Tuning an antibody Fv against a HicB-like antitoxin

The target was the HicB-like antitoxin of toxin-antitoxin system domain-containing protein from Thermaceae.

Target sequence: MKRRYWVRVYEDPEEPGVWLAEVPAVPGVHSDGDTREEAIGNVLEALEGMLDALKRQGLPIPEPDGEWVEVEVNAA

Starting Fv, with its heavy (H:) and light (L:) chains each numbered sequentially: VH: QVQLQESGPGLVKPSETLSLTCSVSGASIGFYYWIWIRQPAGKGLEWIGRFLVFSNKRYNPSLRSRVTMSVDTSKNQFSLKLTSVTAADTAVYYCARSNDFSIPNFYFNYWGQGTLVTVSS VL: DIQMTQSPATLSASVGDRVSITCRASQSVDSRLAWYQQKPGKAPKLLIYKASNLESGVPSRFSGSGSGSEFTLTISSLQPDDFAIYYCQQLRRKQSTFGQGTKVEIK

This is the structural model for those sequences.
Amino acid sequence: MKRRYWVRVYEDPEEPGVWLAEVPAVPGVHSDGDTREEAIGNVLEALEGMLDALKRQGLPIPEPDGEWVEVEVNAA
Amino acid sequence: QVQLQESGPGLVKPSETLSLTCSVSGASIGFYYWIWIRQPAGKGLEWIGRFLVFSNKRYNPSLRSRVTMSVDTSKNQFSLKLTSVTAADTAVYYCARSNDFSIPNFYFNYWGQGTLVTVSS
Amino acid sequence: DIQMTQSPATLSASVGDRVSITCRASQSVDSRLAWYQQKPGKAPKLLIYKASNLESGVPSRFSGSGSGSEFTLTISSLQPDDFAIYYCQQLRRKQSTFGQGTKVEIK
Repeated sequence: MKRRYWVRVYEDPEEPGVWLAEVPAVPGVHSDGDTREEAIGNVLEALEGMLDALKRQGLPIPEPDGEWVEVEVNAA
Repeated sequence: QVQLQESGPGLVKPSETLSLTCSVSGASIGFYYWIWIRQPAGKGLEWIGRFLVFSNKRYNPSLRSRVTMSVDTSKNQFSLKLTSVTAADTAVYYCARSNDFSIPNFYFNYWGQGTLVTVSS
Repeated sequence: DIQMTQSPATLSASVGDRVSITCRASQSVDSRLAWYQQKPGKAPKLLIYKASNLESGVPSRFSGSGSGSEFTLTISSLQPDDFAIYYCQQLRRKQSTFGQGTKVEIK
């Protein structure tokens, strides 16, 4: 069964040239890479490995919950 | 209580492969950052590499071409291989674990006792 | 590659002295800096993380300060248990490096 999780990806503000990626719905799942695309690929591998390990141990699979929406504000 | 224990052969011949295993108890490997460090006799600490079990690995650039790290989650163990060793690779080798789940920062507060590996004919 | 340079290499001091060890990075590491104590035949022990945070169980006479490229470990009143070698470690994600160490010994 395919599940859909949100990924937060951003460049590390203290280490330019390193990208961080995390999966908020699955605590602890994160990774990094030297490009945005590498970080996303790495965190996908981490997520798949984590979910497989939880399943093998009979532990609950965290649900992909919530929705991330983009809002525009006037910031002066 | 988290405990780490390095194991492997104490003596390795030049040009061969150094292989070490870190056995972990009290915590599951897939939840922390793990590192290998070494210390030649009378010298400082040298970082070898870092990994997160289902994620990418990072290596010391000076060692990258000779280093492989791997994990066996069913045995709760992770391993280091260093190829083409010379006398310069003689050191005490440590494995260590990071603090509890933390991003973006991590630091290493659990260490194994270390194991001496001697490279000699 | 980020080089970490500690000074002094050796520090001779007496019980009760205030001592300071400096660690300089060749590039900024912001606050990604840890300090360790190592006694003969033992693994390193974490003292300070994120440059200035005291690890649980470490005596309050230890403190860390600095950011960017210069950091200081201070022991406010040296105790017999504090004679050891001290290392800094920078903890950027791409790679990590240790300083060469500072030995604190009895004067």

Nothing here was measured: every structure and every effect on binding came from a prediction model.

For the L:Arg32 to Tyr variant, predicted affinity declined steeply. In the starting design, the first incumbent, this CDR-L1 arginine formed salt bridges with Asp12, Glu14 and Glu15 on an acidic target loop. With tyrosine the model could not place the antibody reliably, which suggested that the positive charge mattered.

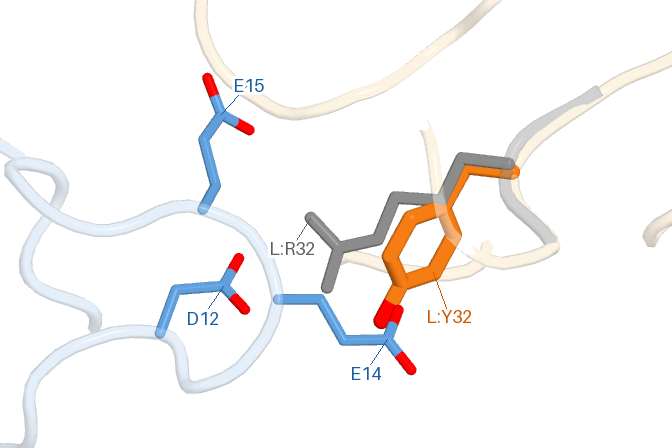
L:Arg32 to Tyr, overlaid on the earlier pose near target Asp12, Glu14 and Glu15, with the old side chain gray, the new one orange and the target blue. Only one of the repeated predictions is pictured each time, with dashes for its possible hydrogen bonds; the description keeps to bonds found in a majority of the models.

The complex carrying H:Tyr33 to Ser and H:Arg58 to Leu was predicted to bind far less tightly than the incumbent. The CDR-H1 tyrosine had packed against and hydrogen-bonded to target His30, while the CDR-H2 arginine had paired with target Asp32 and Asp34. No dependable pose emerged, and either loss could have been responsible.

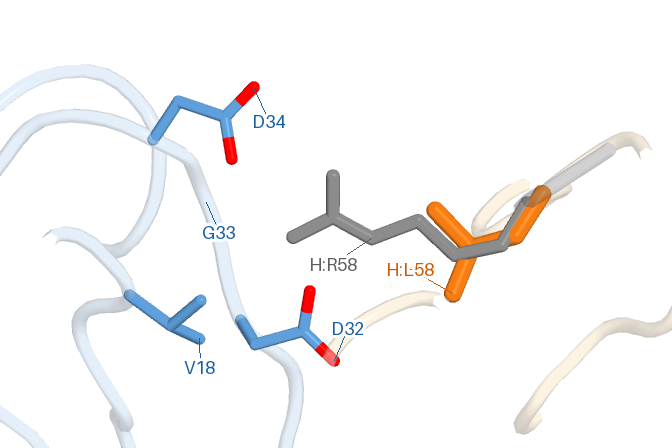
H:Arg58 to Leu, overlaid on the earlier pose near target Asp32 and Asp34.

The mutation L:Arg32 to Asn weakened predicted binding. Asparagine managed a hydrogen bond to target Glu14, but the salt bridges were gone, and H:Phe54 slipped off target Met50 and Ala53. A short, neutral amide appeared a poor substitute for a cation among these carboxylates.

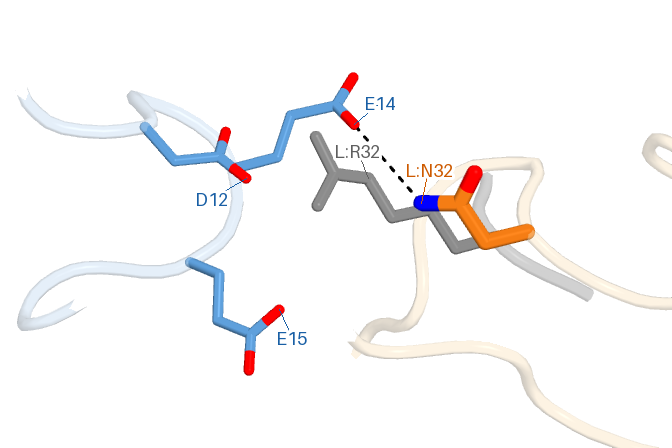
L:Arg32 to Asn beside target Asp12, Glu14 and Glu15.

H:Phe54 to Ile yielded a looser binder in the model. At the tip of CDR-H2, phenylalanine had lain across Ala46, Gly49, Met50 and Ala53 of a target helix, whereas isoleucine only grazed target Glu45. Glycine and alanine leave a shallow surface that probably suited a flat ring better than a branched chain, even a hydrophobic one.

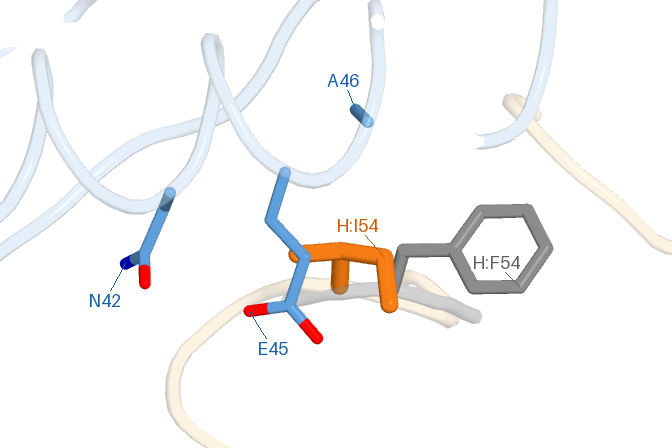
H:Phe54 to Ile near target Glu45 and Ala46, with the old binder overlaid on the new pose.

By the model's reckoning, combining H:Arg58 to Asn with L:Arg92 to Leu made a much weaker binder. The heavy-chain salt bridges to target Asp32 and Asp34 were given up along with the CDR-L3 bridge to target Glu15, and the pose became uncertain. Removing positive charge opposite acidic patches was the likely problem, though the mutations could not be judged separately.

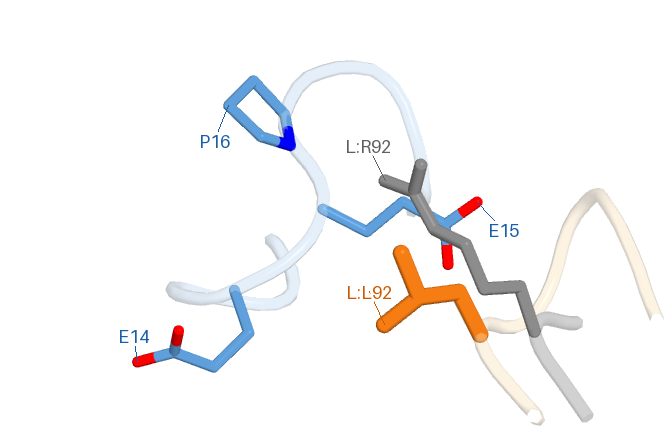
L:Arg92 to Leu beside target Glu14, Glu15 and Pro16.

With H:Phe54 to Asp and L:Asp30 to Asn, computed affinity fell sharply. The light-chain mutation removed a negative charge close to target Glu14, normally a welcome change, but the heavy-chain one put a carboxylate where the ring had covered the helix. The model settled on no convincing pose, plausibly because that nonpolar contact was lost.

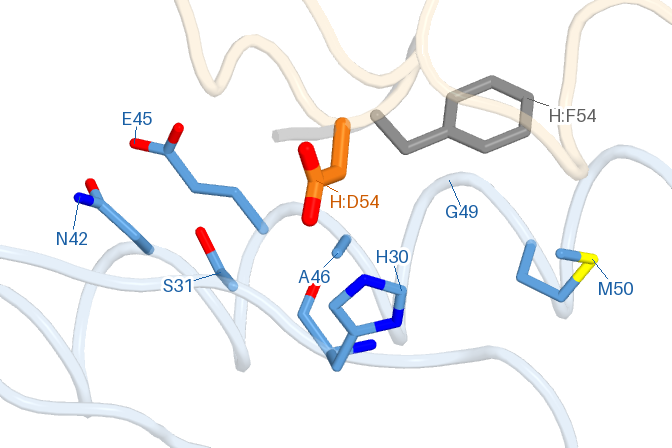
H:Phe54 to Asp, overlaid on the earlier pose near target Ala46, Gly49 and Met50.

The design pairing H:Arg58 with a change to His and L:Asp30 with a change to Glu was expected to bind much less tightly than the incumbent. Histidine is shorter than arginine and mostly neutral, so it was unlikely to sustain the bridges to target Asp32 and Asp34. Glutamate, meanwhile, kept a negative charge in the position facing target Glu14. The placement was too uncertain to read new contacts.

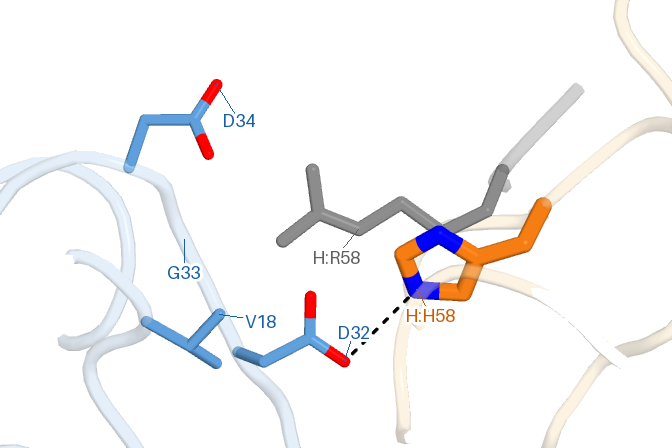
H:Arg58 to His near target Asp32 and Asp34.

The mutations H:Phe101 to Asp and L:Asp30 to Tyr improved predicted binding, and this design became the incumbent. In CDR-H3, the aspartate gave up phenylalanine's packing on target Gly28 and found no lasting partner. In CDR-L1, tyrosine replaced a charge near target Glu14 with a ring resting on Glu14, Glu15 and Pro16. Nearby, L:Ser31 gained a hydrogen bond to target Glu14, and H:Pro104 met target Pro13. Trading repulsion for packing was an appealing explanation, but neither mutation was tested alone.

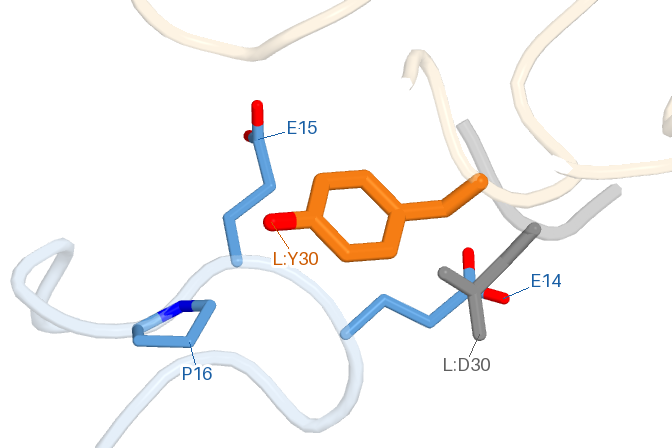
L:Asp30 to Tyr beside target Glu14, Glu15 and Pro16.

H:Gly30 to Pro gave a tighter modelled binder and was carried forward into a new incumbent. Glycine had hardly reached target Gly28 and Met50, while proline packed against Met50. Adding nonpolar surface beside the methionine probably helped, even though L:Arg93 lost its salt bridge to target Asp32.

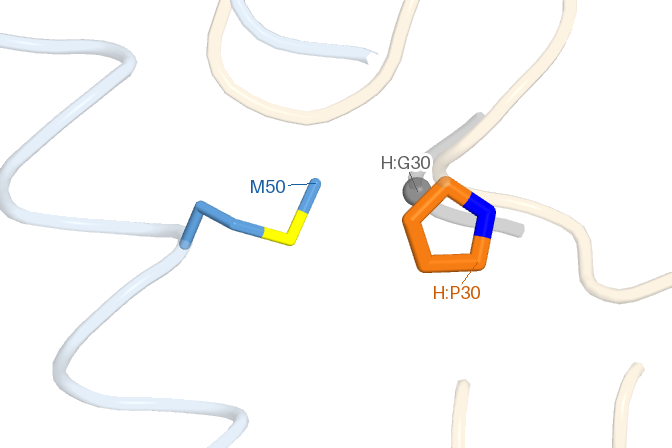
H:Gly30 to Pro beside target Met50.

The model rated the L:Arg32 to Lys variant about as good a binder as the incumbent, and arginine stayed. Lysine kept the salt bridges to target Asp12 and Glu15 and packed against Glu14. Set beside the tyrosine and asparagine results, this implied that the position needed a long, positively charged side chain, with either cation serving.

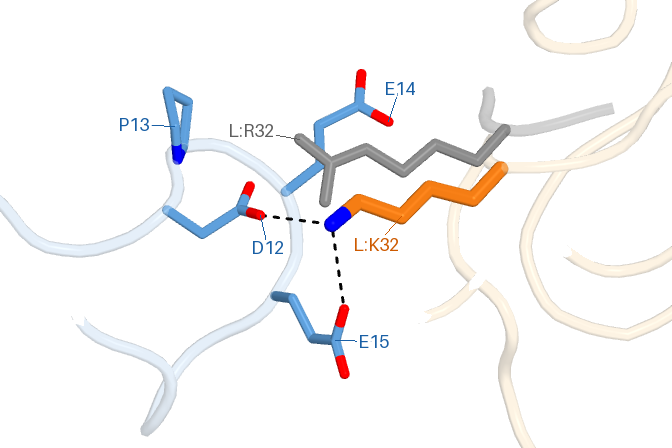
L:Arg32 to Lys among target Asp12, Pro13, Glu14 and Glu15.

For the variant with H:Ser55 to Asn and H:Arg58 to Leu, predicted affinity dropped a long way. In the incumbent, the serine hydrogen-bonded to the backbone of target His30 and the arginine paired with Asp32 on the same strand. With both replaced, no trustworthy pose remained. This echoed the earlier designs lacking H:Arg58, although each had carried a second mutation.

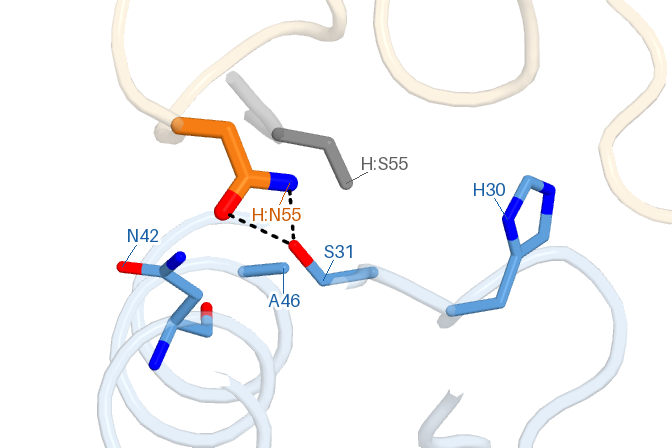
H:Ser55 to Asn near target His30 and Ser31.

The complex with H:Leu52 to Arg and L:Lys94 to Arg was modelled as binding far less tightly than the incumbent. Locally, both looked reasonable. H:Arg52 still packed on target His30 and added hydrogen bonds to the backbone of Gly28 and His30, while L:Arg94 kept lysine's bridge to target Asp34 and reached Gly17 and Val18. However, H:Phe54 lost target Met50 and Ala53, so the new polar contacts may have come at the expense of helix packing.

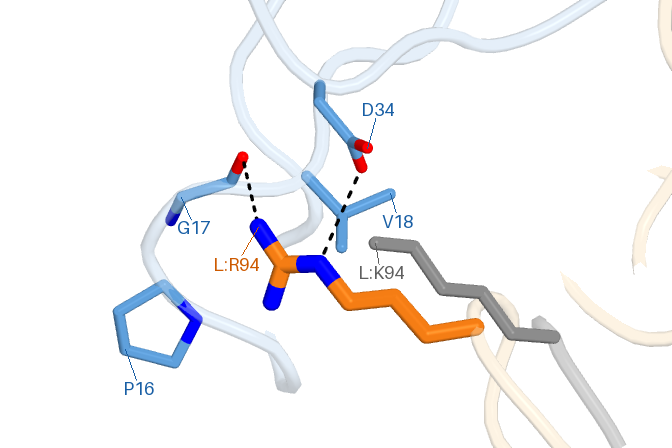
L:Lys94 to Arg near target Gly17, Val18 and Asp34.

The mutation H:Phe54 to Thr greatly weakened computed binding. Like isoleucine, threonine merely brushed target Glu45 and left the patch from Ala46 to Ala53 uncovered. The neighboring H:Ser55 also lost its hydrogen bond to the target His30 backbone. Both single substitutions thus pointed to the broad aromatic ring as an anchor for CDR-H2.

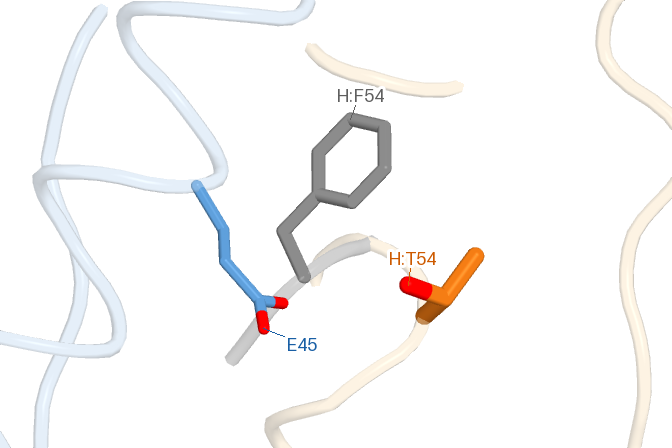
H:Phe54 to Thr near target Glu45, with the old binder overlaid on the new pose.

Applied together, H:Ile103 to Pro and L:Ser31 to His produced a looser predicted binder. The CDR-H3 isoleucine had spanned Leu20, Glu22 and His30 on the target's strands, but proline reached only His30. Histidine still hydrogen-bonded to target Glu14, though without serine's backbone bond. Reduced coverage of the strands may have hurt, but both sites had given something up.

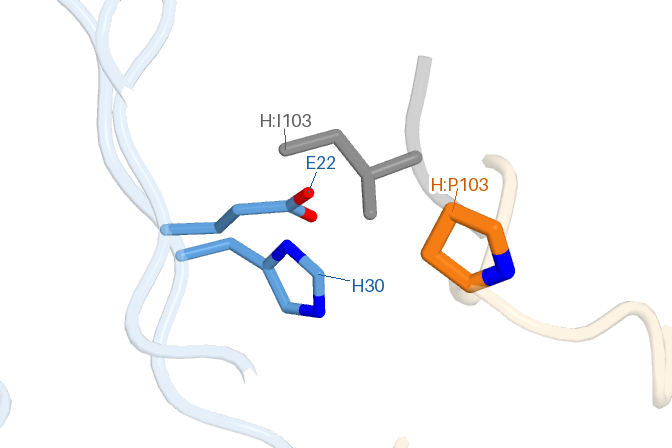
H:Ile103 to Pro near target Glu22 and His30, with the old binder overlaid on the new pose.

According to the model, H:Leu52 to Ile with L:Ser31 to Tyr made a far weaker binder than the incumbent. Isoleucine packed on target His30 as leucine had, while the bulky tyrosine lost serine's hydrogen bonds and scarcely met target Glu14. H:Phe54 again came away from target Met50 and Ala53. The contacts did not reveal which mutation caused that shift.

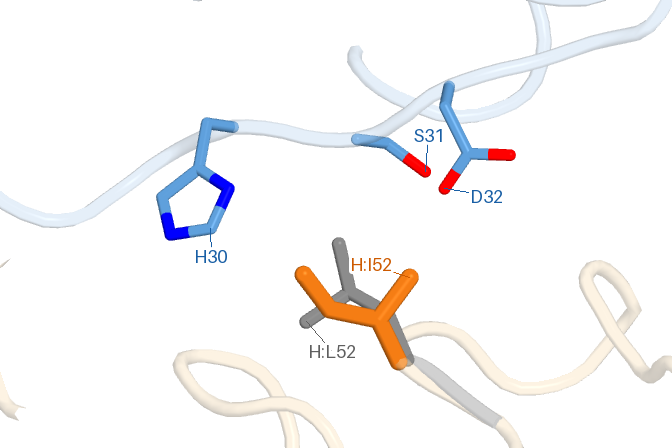
H:Leu52 to Ile near target His30, Ser31 and Asp32, with the old binder overlaid on the new pose.

With H:Pro30 to Leu and H:Tyr33 to Asp, predicted affinity held roughly steady, and neither mutation was kept. Leucine extended proline's packing on target Met50 to include Ala53. Aspartate largely abandoned tyrosine's contact with target His30, although H:Ser102 gained a hydrogen bond to that histidine. A gain may have offset a loss, or both mutations may have mattered little.

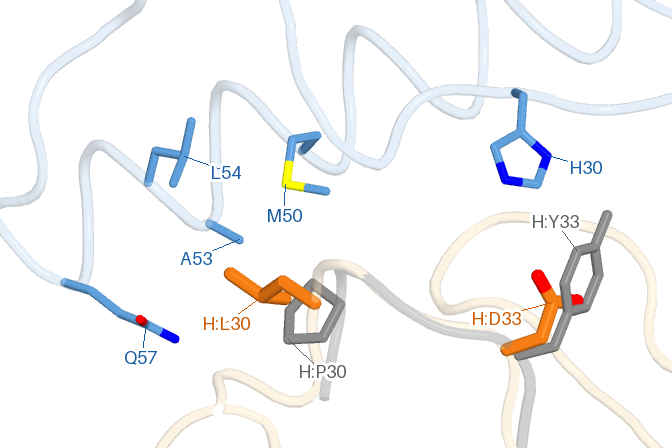
H:Pro30 to Leu and H:Tyr33 to Asp near target His30, Met50 and Ala53.

The variant with H:Ser55 to Glu and L:Lys94 to Arg was expected to bind much less tightly than the incumbent. Glutamate exchanged serine's bond to the target His30 backbone for one to Ser31, but brought a negative charge close to Asp32. H:Asn56 lost its hydrogen bonds to target Ser31 and Asp32, and this time L:Arg94 did not hold the bridge to target Asp34. Repulsion along the strand was a plausible contributor.

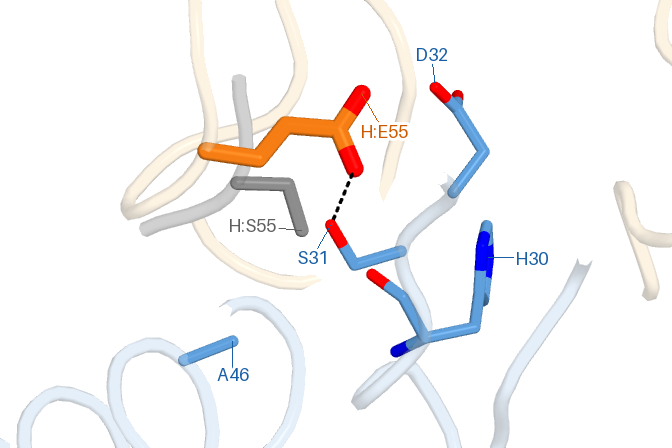
H:Ser55 to Glu near target His30, Ser31 and Asp32.

The mutations H:Pro30 to Leu and H:Phe31 to Tyr strengthened predicted binding, making this design the incumbent. Leucine maintained the packing on target Met50, and tyrosine touched both Pro27 and Met50 where phenylalanine had rested only on Pro27. L:Arg93 also regained its salt bridge to target Asp32. Fuller enclosure of the methionine may explain the gain, which belonged to the pair.

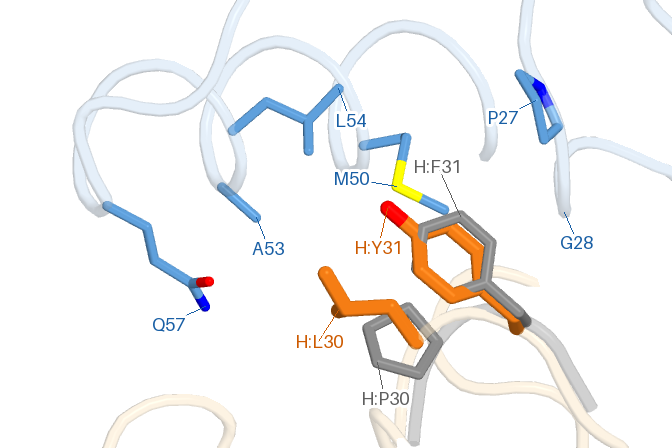
H:Phe31 to Tyr and H:Pro30 to Leu near target Pro27, Met50 and Ala53.

That design was the best overall, with a confidently modelled interface and far stronger predicted binding than the start. It carried H:Gly30 to Leu (by way of proline), H:Phe31 to Tyr, H:Phe101 to Asp and L:Asp30 to Tyr.

Final sequence: VH: QVQLQESGPGLVKPSETLSLTCSVSGASILYYYWIWIRQPAGKGLEWIGRFLVFSNKRYNPSLRSRVTMSVDTSKNQFSLKLTSVTAADTAVYYCARSNDDSIPNFYFNYWGQGTLVTVSS VL: DIQMTQSPATLSASVGDRVSITCRASQSVYSRLAWYQQKPGKAPKLLIYKASNLESGVPSRFSGSGSGSEFTLTISSLQPDDFAIYYCQQLRRKQSTFGQGTKVEIK

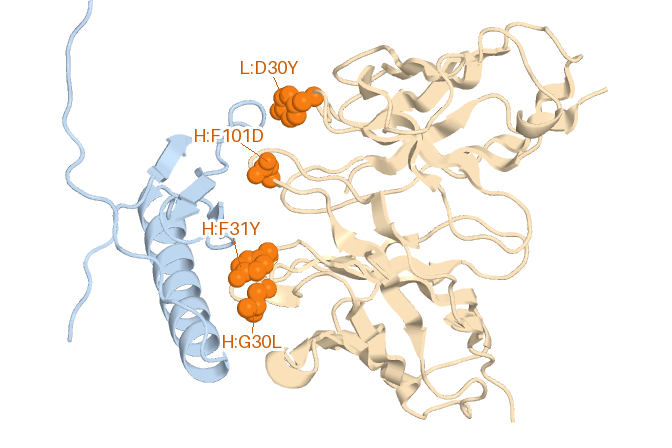
The whole final complex, with the target pale blue, the binder pale orange and the side chains that differ from the start as orange spheres.

The predictions favored a binder that met this target's acidic patches with positive charge and its helix with nonpolar surface. The clearest preferences were arginine or lysine at L:32, facing target Asp12, Glu14 and Glu15, and phenylalanine at H:54, lying across target Ala46, Gly49, Met50 and Ala53. Beside it, the model preferred a nonpolar side chain at H:30 against target Met50, with leucine there and tyrosine at H:31 the best combination tried.

On less direct evidence, the predictions also favored keeping H:Arg58, L:Arg92, L:Arg93 and L:Lys94 opposite the target's carboxylates, H:Leu52 and H:Ile103 against target His30, and tyrosine at L:30 over the acidic loop. Small hydrogen-bonding serines suited H:55 and L:31. The things to avoid were neutralizing those cations, placing acids beside target Glu14 or Asp32, and any change that pulled H:Phe54 off the helix, even when it added hydrogen bonds elsewhere.